# Reading a nanobody interface on a fish PDZ domain

A lysine on a helix is the only positively charged residue at this site, which otherwise offers acidic, hydrophobic and small polar side chains. The target is a PDZ domain-containing protein from teleost fish, and the binder is a nanobody.

Target sequence: MGTGDYICVTVHGGAPWGFSLREGEGDAYRRLQVYQVEGGGHASLAGICEGDEVVSLNGESCGELSLPKAYALIDASVDCLQLLVKR

Starting nanobody: EVQLVESGGGLVQAGGSLRLSCAASGSISGIRKMGWYRQAPGKQRVVVASIDRDGDTAYSNSVKGRFTISRDNAKNTVYLQMNSLKPEDTAVYYCWLLDSDYNLYWGQGTQVTVSS

In silico complex, binder last:
Amino acid sequence: MGTGDYICVTVHGGAPWGFSLREGEGDAYRRLQVYQVEGGGHASLAGICEGDEVVSLNGESCGELSLPKAYALIDASVDCLQLLVKR
Amino acid sequence: EVQLVESGGGLVQAGGSLRLSCAASGSISGIRKMGWYRQAPGKQRVVVASIDRDGDTAYSNSVKGRFTISRDNAKNTVYLQMNSLKPEDTAVYYCWLLDSDYNLYWGQGTQVTVSS
Repeated sequence: MGTGDYICVTVHGGAPWGFSLREGEGDAYRRLQVYQVEGGGHASLAGICEGDEVVSLNGESCGELSLPKAYALIDASVDCLQLLVKR
Repeated sequence: EVQLVESGGGLVQAGGSLRLSCAASGSISGIRKMGWYRQAPGKQRVVVASIDRDGDTAYSNSVKGRFTISRDNAKNTVYLQMNSLKPEDTAVYYCWLLDSDYNLYWGQGTQVTVSS
């Protein structure tokens, strides 16, 4: 039984960031997860992994954030995107 | 519920300058960030600059050192000073606003055309 590690990742280079999000299911409902990571993209190079739970975006907690609102935060990011993830 | 009105676009020669303005009105629950997108013909819309409520700014690499975003603290207005304009800056420029509820709004845009 592993414990999740909290990892702060900064993705540089601007959009396209090279990852997508989805909402979790069941007990993880409303939790945001990295769904796909483009190989060689900005997120992949920064160390974002498929399945990472996104805890915050640019210092904003994602705990009650719907998927469209999470993308609003991402779309408002210019040259870097800071994520706190739980792996 | 939120309206954004851009102004200041136009035709300018390469090397010239323009200043864009954006006024926000309506039922704004609070402003987290404002900024500018641009969309060139046949290309995806991309973020150009942002300014947050603390006054911290960010710029895309393509405009750093040439463009300056600023805001009027007494108004819900942001500006984009565009200097040393290049033909590659030709685009429709959209003002955007991220509110305290994480809703993102943008206006109808203003055309900037830079001739060589």

Every structure and effect described here comes from a computer's assessment of a predicted interface, not from experiment. Numbering runs sequentially along each chain, with no antibody scheme.

That lysine is K69, and the target's A72, L73, D75 and A76 are also helical, while its E60, L65, V78 and D79 lie in loops. The nanobody initially meets these with its framework and all three CDR loops. Each round mutates the incumbent, the best design so far.

## Round 1: S50N+L104F

What follows from S50N in CDR2 and L104F in CDR3? The modelled interaction gets much weaker. The binder's S50 only grazes the target's A76 and V78, while L104 rests on A72. With both enlarged, no reliable placement emerges. Crowding is plausible, but either mutation could be responsible.

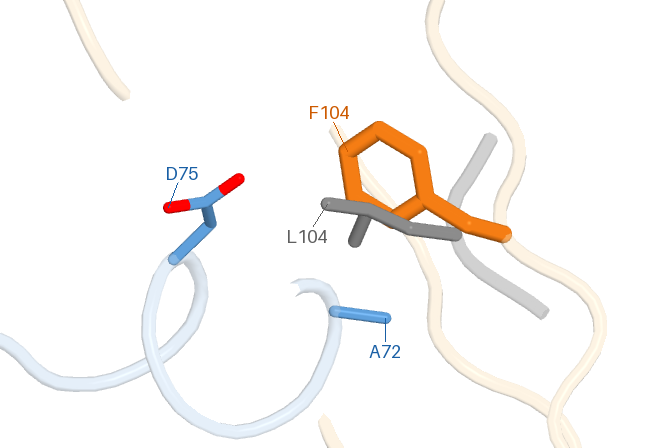
L104F near the target's A72 and D75, overlaid on the earlier pose, with the old side chain gray, the new one orange and target residues blue. Dashes in these pictures mark polar contacts in a single prediction; only those that persist from model to model count as bonds in the text.

## Round 2: K33H+L104R

How does K33H in CDR1 fare alongside L104R? Predicted binding weakens sharply, and the complex becomes too uncertain to read. The binder's K33 lightly touches the target's A76, and histidine shortens its reach. Arginine brings a charge that the target's A72, which the leucine covers, cannot complement. The starting design stays.

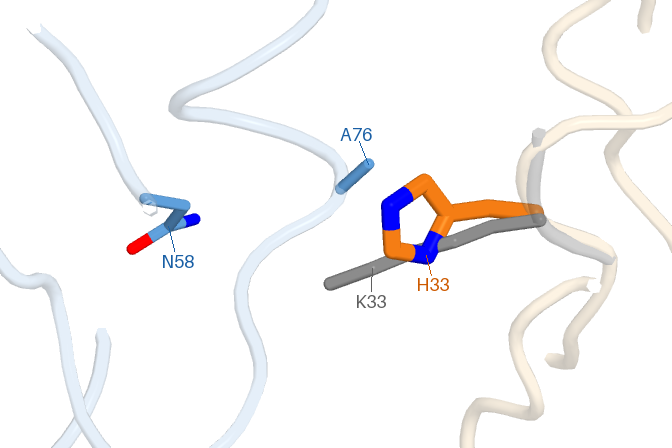
K33H near the target's N58 and A76, overlaid on the earlier pose.

## Round 3: S50M+Y102R

And S50M with Y102R in CDR3? The modelled interaction is far weaker. The binder's Y102 hydrogen-bonds to the target's E60 and lies against E60, L65, K69 and L73. Arginine could pair with E60 in principle, but it lacks the ring and might repel K69. With methionine also added near V78 and no dependable pose, the cause stays open.

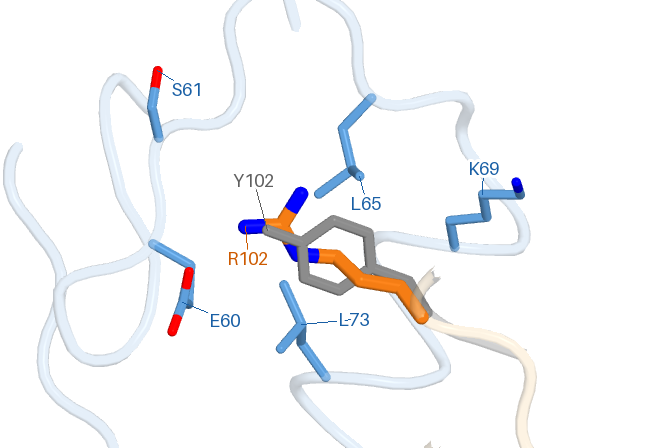
Y102R among the target's E60, L65, K69 and L73, overlaid on the earlier pose.

## Round 4: W96F

What does W96F alone do in CDR3? The modelled interaction gets stronger. Both rings sit against the target's A76, and the binder's K33 now settles against that alanine too. The smaller ring may let the surfaces fit more closely while still covering the methyl group. This variant becomes the incumbent.

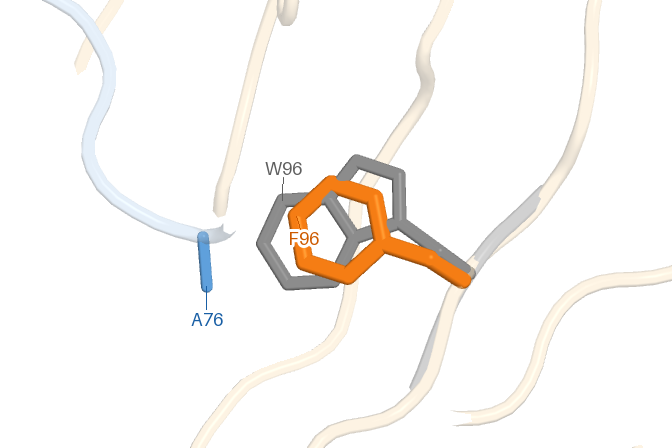
W96F beside the target's A76.

## Round 5: S50A+Y59D

Where do S50A+Y59D, both in CDR2, take the design? Predicted binding strengthens, and both are carried forward. Each position only skims the target's V78, before and after. Elsewhere, the binder's N61 gains a backbone hydrogen bond to the target's D79, while its K64 loses a salt bridge to D79 and its K33 eases off A76. These mixed shifts do not clearly explain the gain.

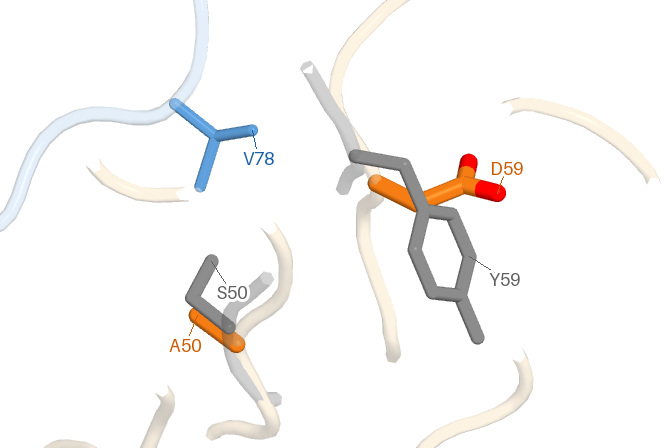
Y59D and S50A near the target's V78.

## Round 6: K33L+D101W+L104N

What happens when K33L joins D101W and L104N in CDR3? The modelled interaction weakens greatly, leaving no trustworthy pose. In the incumbent, K33 hydrogen-bonds to the backbone of the target's A76, which a leucine side chain cannot do. Tryptophan adds bulk where D101 makes a backbone hydrogen bond to the target's K69, and asparagine makes the contact with A72 polar. Any of these could contribute.

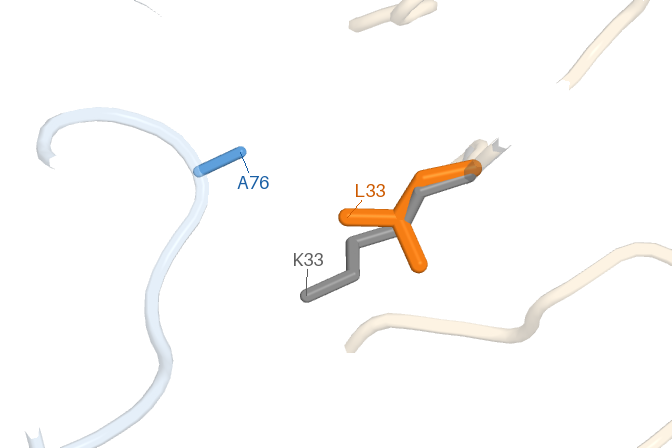
K33L near the target's A76, overlaid on the earlier pose.

## Round 7: N103D

Does N103D in CDR3 change anything? The modelled interaction stays about the same. Asparagine merely brushes the target's K69, whereas aspartate forms a salt bridge with it, and the binder's K33 again leans on A76. The cost of stripping water from the charges may offset their attraction. The mutation is not kept.

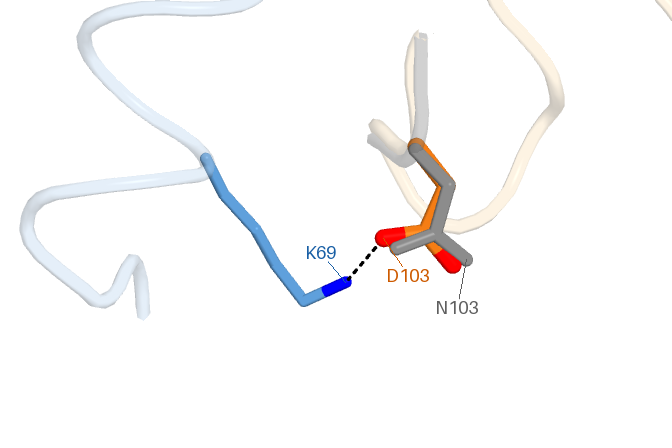
N103D beside the target's K69.

## Round 8: L98V+D101Q+L104M

How does CDR3 respond to L98V+D101Q+L104M? Predicted binding becomes far weaker. The shorter valine hardly reaches the target's A72, which L98 covers. Glutamine retains the backbone hydrogen bond to K69, and methionine spreads across A72, D75 and A76. The binder's K33 also loses its hydrogen bond to A76. Broader contact at one position evidently does not guarantee a better overall fit.

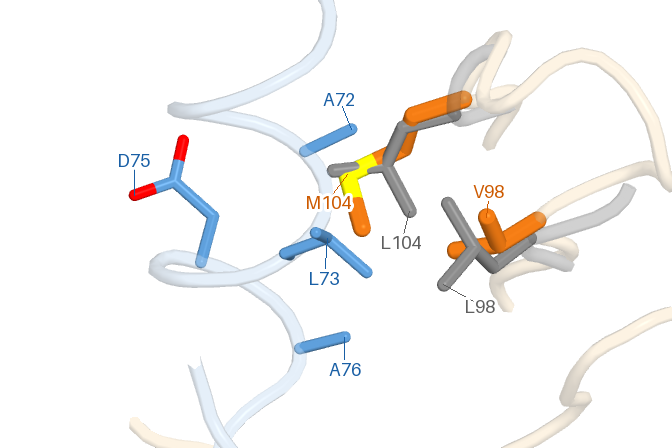
L104M and L98V near the target's A72, L73, D75 and A76.

## Round 9: A50M+F96I+N103Y

What comes of A50M+F96I+N103Y? The modelled interaction gets much weaker. Methionine reaches the target's A76 and V78, tyrosine lies against K69, and the binder's K64 regains its salt bridge to D79. However, isoleucine loses the ring's steady contact with A76. In the framework, Q44 leaves the target's P16, and V47 leaves A76 and S77. The added bulk may be propping the surfaces apart.

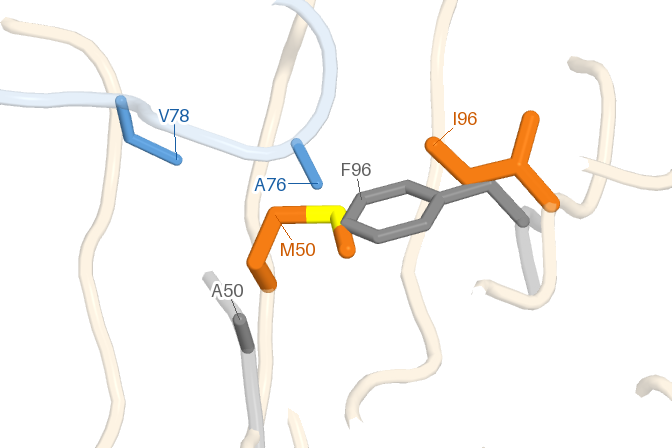
A50M and F96I near the target's A76 and V78.

## Round 10: R32G+L98M+Y102L

What about R32G in CDR1, together with L98M and Y102L? The predicted interaction weakens. Glycine removes a salt bridge to the target's E60. Leucine keeps the tyrosine's contact with K69 and L73 but loses L65 and the hydrogen bond to E60. Methionine extends from A72 to L73 and A76, apparently too little to compensate for the losses around the glutamate.

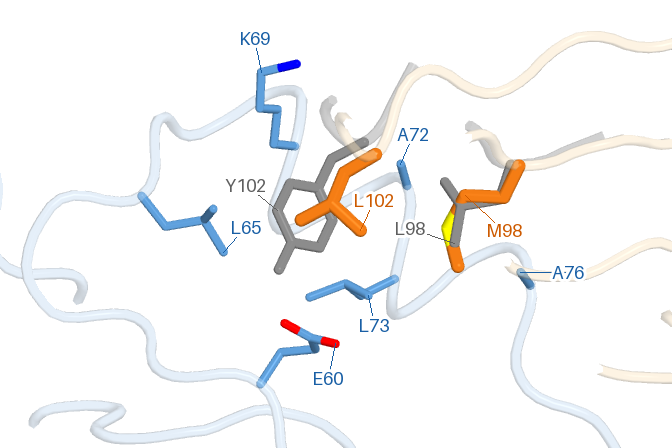
Y102L and L98M near the target's E60, L65, K69, A72, L73 and A76.

## Round 11: F96W

Does position 96 behave differently now, with F96W? The modelled interaction gets weaker, mirroring round 4. Tryptophan still touches the target's A76, but the binder's K33 loses its hydrogen bond there, and its V47 pulls away from A76 and S77. The larger ring seems to cost its neighbours their contacts, so phenylalanine stays.

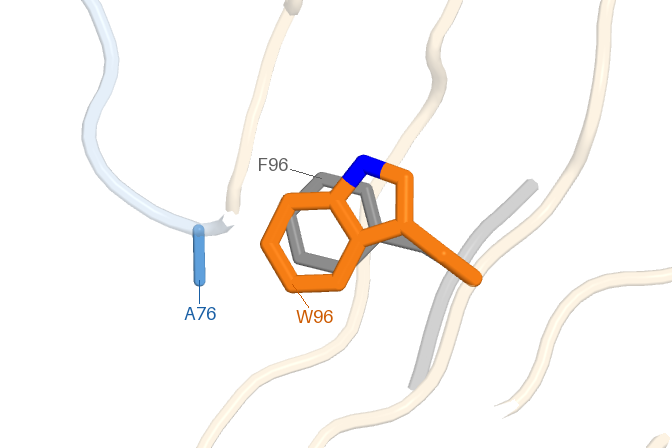
F96W beside the target's A76.

## Round 12: A58Y+Y102E

How do A58Y in CDR2 and Y102E fare together? Predicted binding falls steeply, and no convincing pose remains. Tyrosine needs much more room than the alanine that sits against the target's V78. Glutamate replaces a ring lying over L65 and L73 with a charge that could repel the target's E60. Either could unsettle the complex.

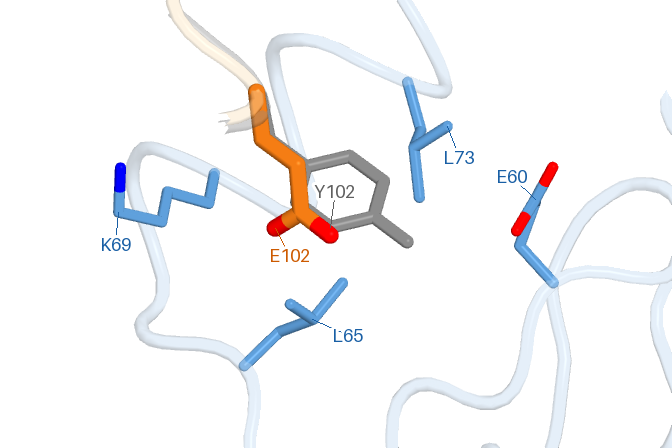
Y102E among the target's E60, L65, K69 and L73, overlaid on the earlier pose.

## Round 13: M34V+D56S+N103D

What if N103D comes with M34V in CDR1 and D56S in CDR2? The modelled interaction gets stronger, making this the incumbent. Positions 34 and 56 have no steady target contact before or after, while D103 again pairs with the target's K69. The binder's R53 gains a salt bridge to E60, its V46 meets A15, and its K33 rests on A76. Since N103D alone made little difference, the other mutations probably help indirectly, perhaps by adjusting the loops.

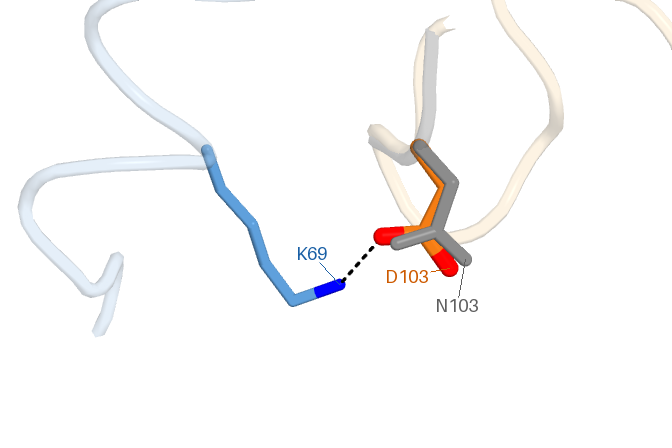
N103D beside the target's K69.

## Round 14: D59F+F96L

What is the effect of D59F+F96L? The modelled interaction is much weaker. Phenylalanine at 59 only skims the target's V78 and D79, as aspartate does, and leucine at 96 scarcely reaches the A76 that the ring covers. The binder also loses R53's salt bridge to E60 and S60's hydrogen bond to D79, suggesting a wider shift in fit.

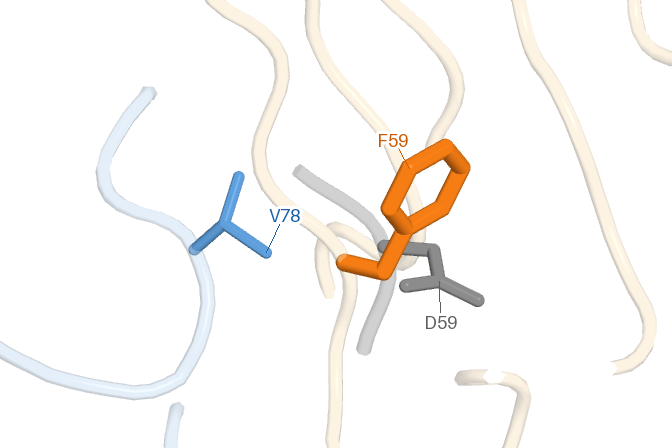
D59F near the target's V78.

## Round 15: K33I

What does K33I do on its own? Predicted binding weakens drastically, with no reliable pose. The lysine both rests on the target's A76 and hydrogen-bonds to its backbone, whereas isoleucine is shorter, branched and has no side-chain donor. This isolates position 33 and suggests that reach and a polar tip matter, consistent with the histidine and leucine variants.

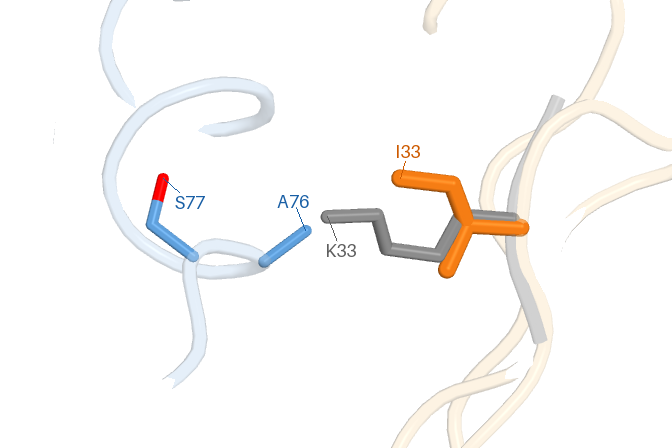
K33I near the target's A76 and S77, overlaid on the earlier pose.

## Round 16: D59W+F96H+Y102G

Where does D59W+F96H+Y102G lead? The modelled interaction becomes far weaker, and the binder's placement is uncertain. Glycine removes the side chain spanning the target's E60, L65, K69 and L73. Histidine puts a polar ring where phenylalanine meets A76, and tryptophan adds bulk near V78 and D79. Their effects cannot be separated.

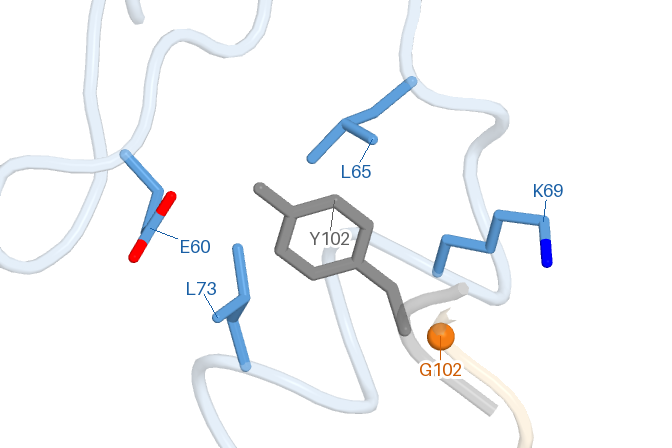
Y102G among the target's E60, L65, K69 and L73, overlaid on the earlier pose.

## Round 17: R53H+F96L+L104A

How does R53H in CDR2 combine with F96L and L104A? Predicted binding gets much weaker. Histidine loses the salt bridge to the target's E60, while leucine and alanine retain only glancing contact with A76 and A72, respectively. The framework's Q44, V46 and V47 come away from P16, A15 and A76. These smaller side chains seem to leave the interface underfilled.

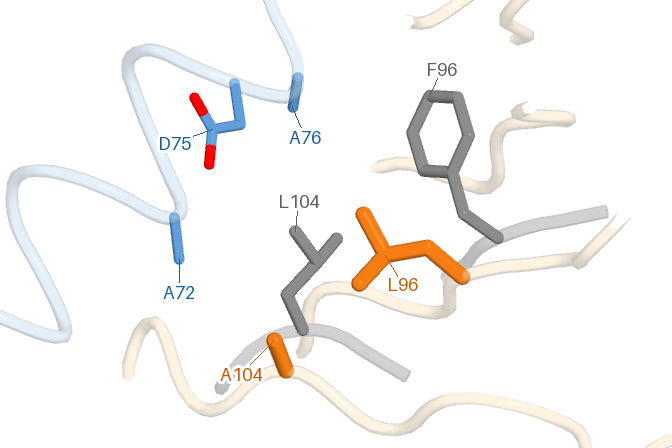
L104A and F96L near the target's A72, D75 and A76.

## Round 18: R53K+F96Y+L98K

And what of R53K+F96Y+L98K? The modelled interaction weakens severely, with no dependable pose. Lysine at 53 preserves the charge that pairs with the target's E60, though not arginine's geometry. Tyrosine adds a hydroxyl near A76, and lysine at 98 puts a charge where leucine covers A72. Burying those polar groups could be costly, but no mutation is isolated.

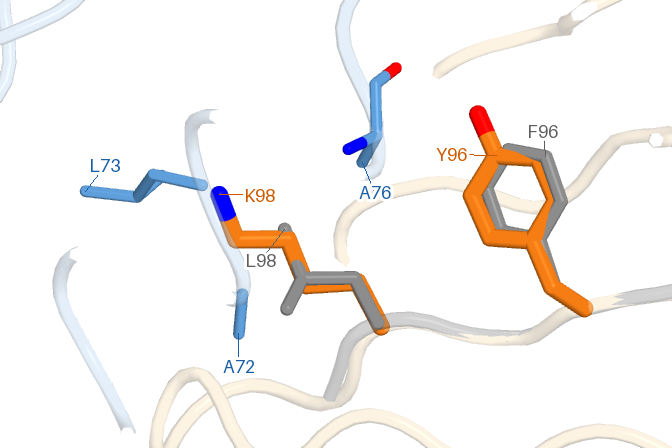
L98K and F96Y near the target's A72, L73 and A76, overlaid on the earlier pose.

## The resulting design

The best design is the one from round 13, carrying M34V+S50A+D56S+Y59D+W96F+N103D. Its modelled interaction is far stronger than the starting design's, and its interface is predicted with confidence.

Final nanobody: EVQLVESGGGLVQAGGSLRLSCAASGSISGIRKVGWYRQAPGKQRVVVAAIDRDGSTADSNSVKGRFTISRDNAKNTVYLQMNSLKPEDTAVYYCFLLDSDYDLYWGQGTQVTVSS

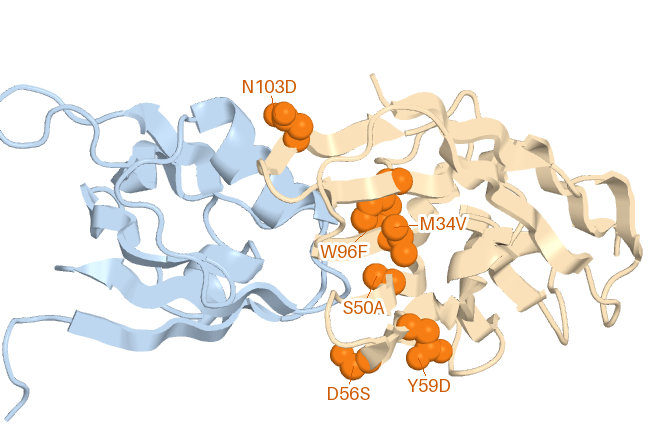
The whole final complex, with the target pale blue, the binder pale orange and side chains that differ from the start as orange spheres.

## What this target wants

The predictions favor closely fitted hydrophobic side chains over the target's helical alanines: phenylalanine at binder position 96 against A76, and leucines at 98 and 104 against A72. They also favor lysine at 33, which reaches the backbone of A76. Positions 33 and 96 have the firmest evidence, because they are tested alone.

Around this core, the favored design uses Y102 to span the target's E60, L65, K69 and L73, with arginines at 32 and 53 pairing with E60. The binder's D101 and D103 engage K69, although the D103 salt bridge brings no clear predicted gain by itself. The framework contributes too, with Y37 against the target's D75, V47 across A76, S77 and V78, Q44 and V46 against P16 and A15, and S60 and N61 hydrogen-bonding to D79.

The predictions argue against tryptophan at 96 and isoleucine at 33. More tentatively, since these changes come in combinations, they disfavor replacing Y102, shrinking or adding polarity to the side chains over the alanines, and adding bulk at 50, 58 or 59 near the target's V78.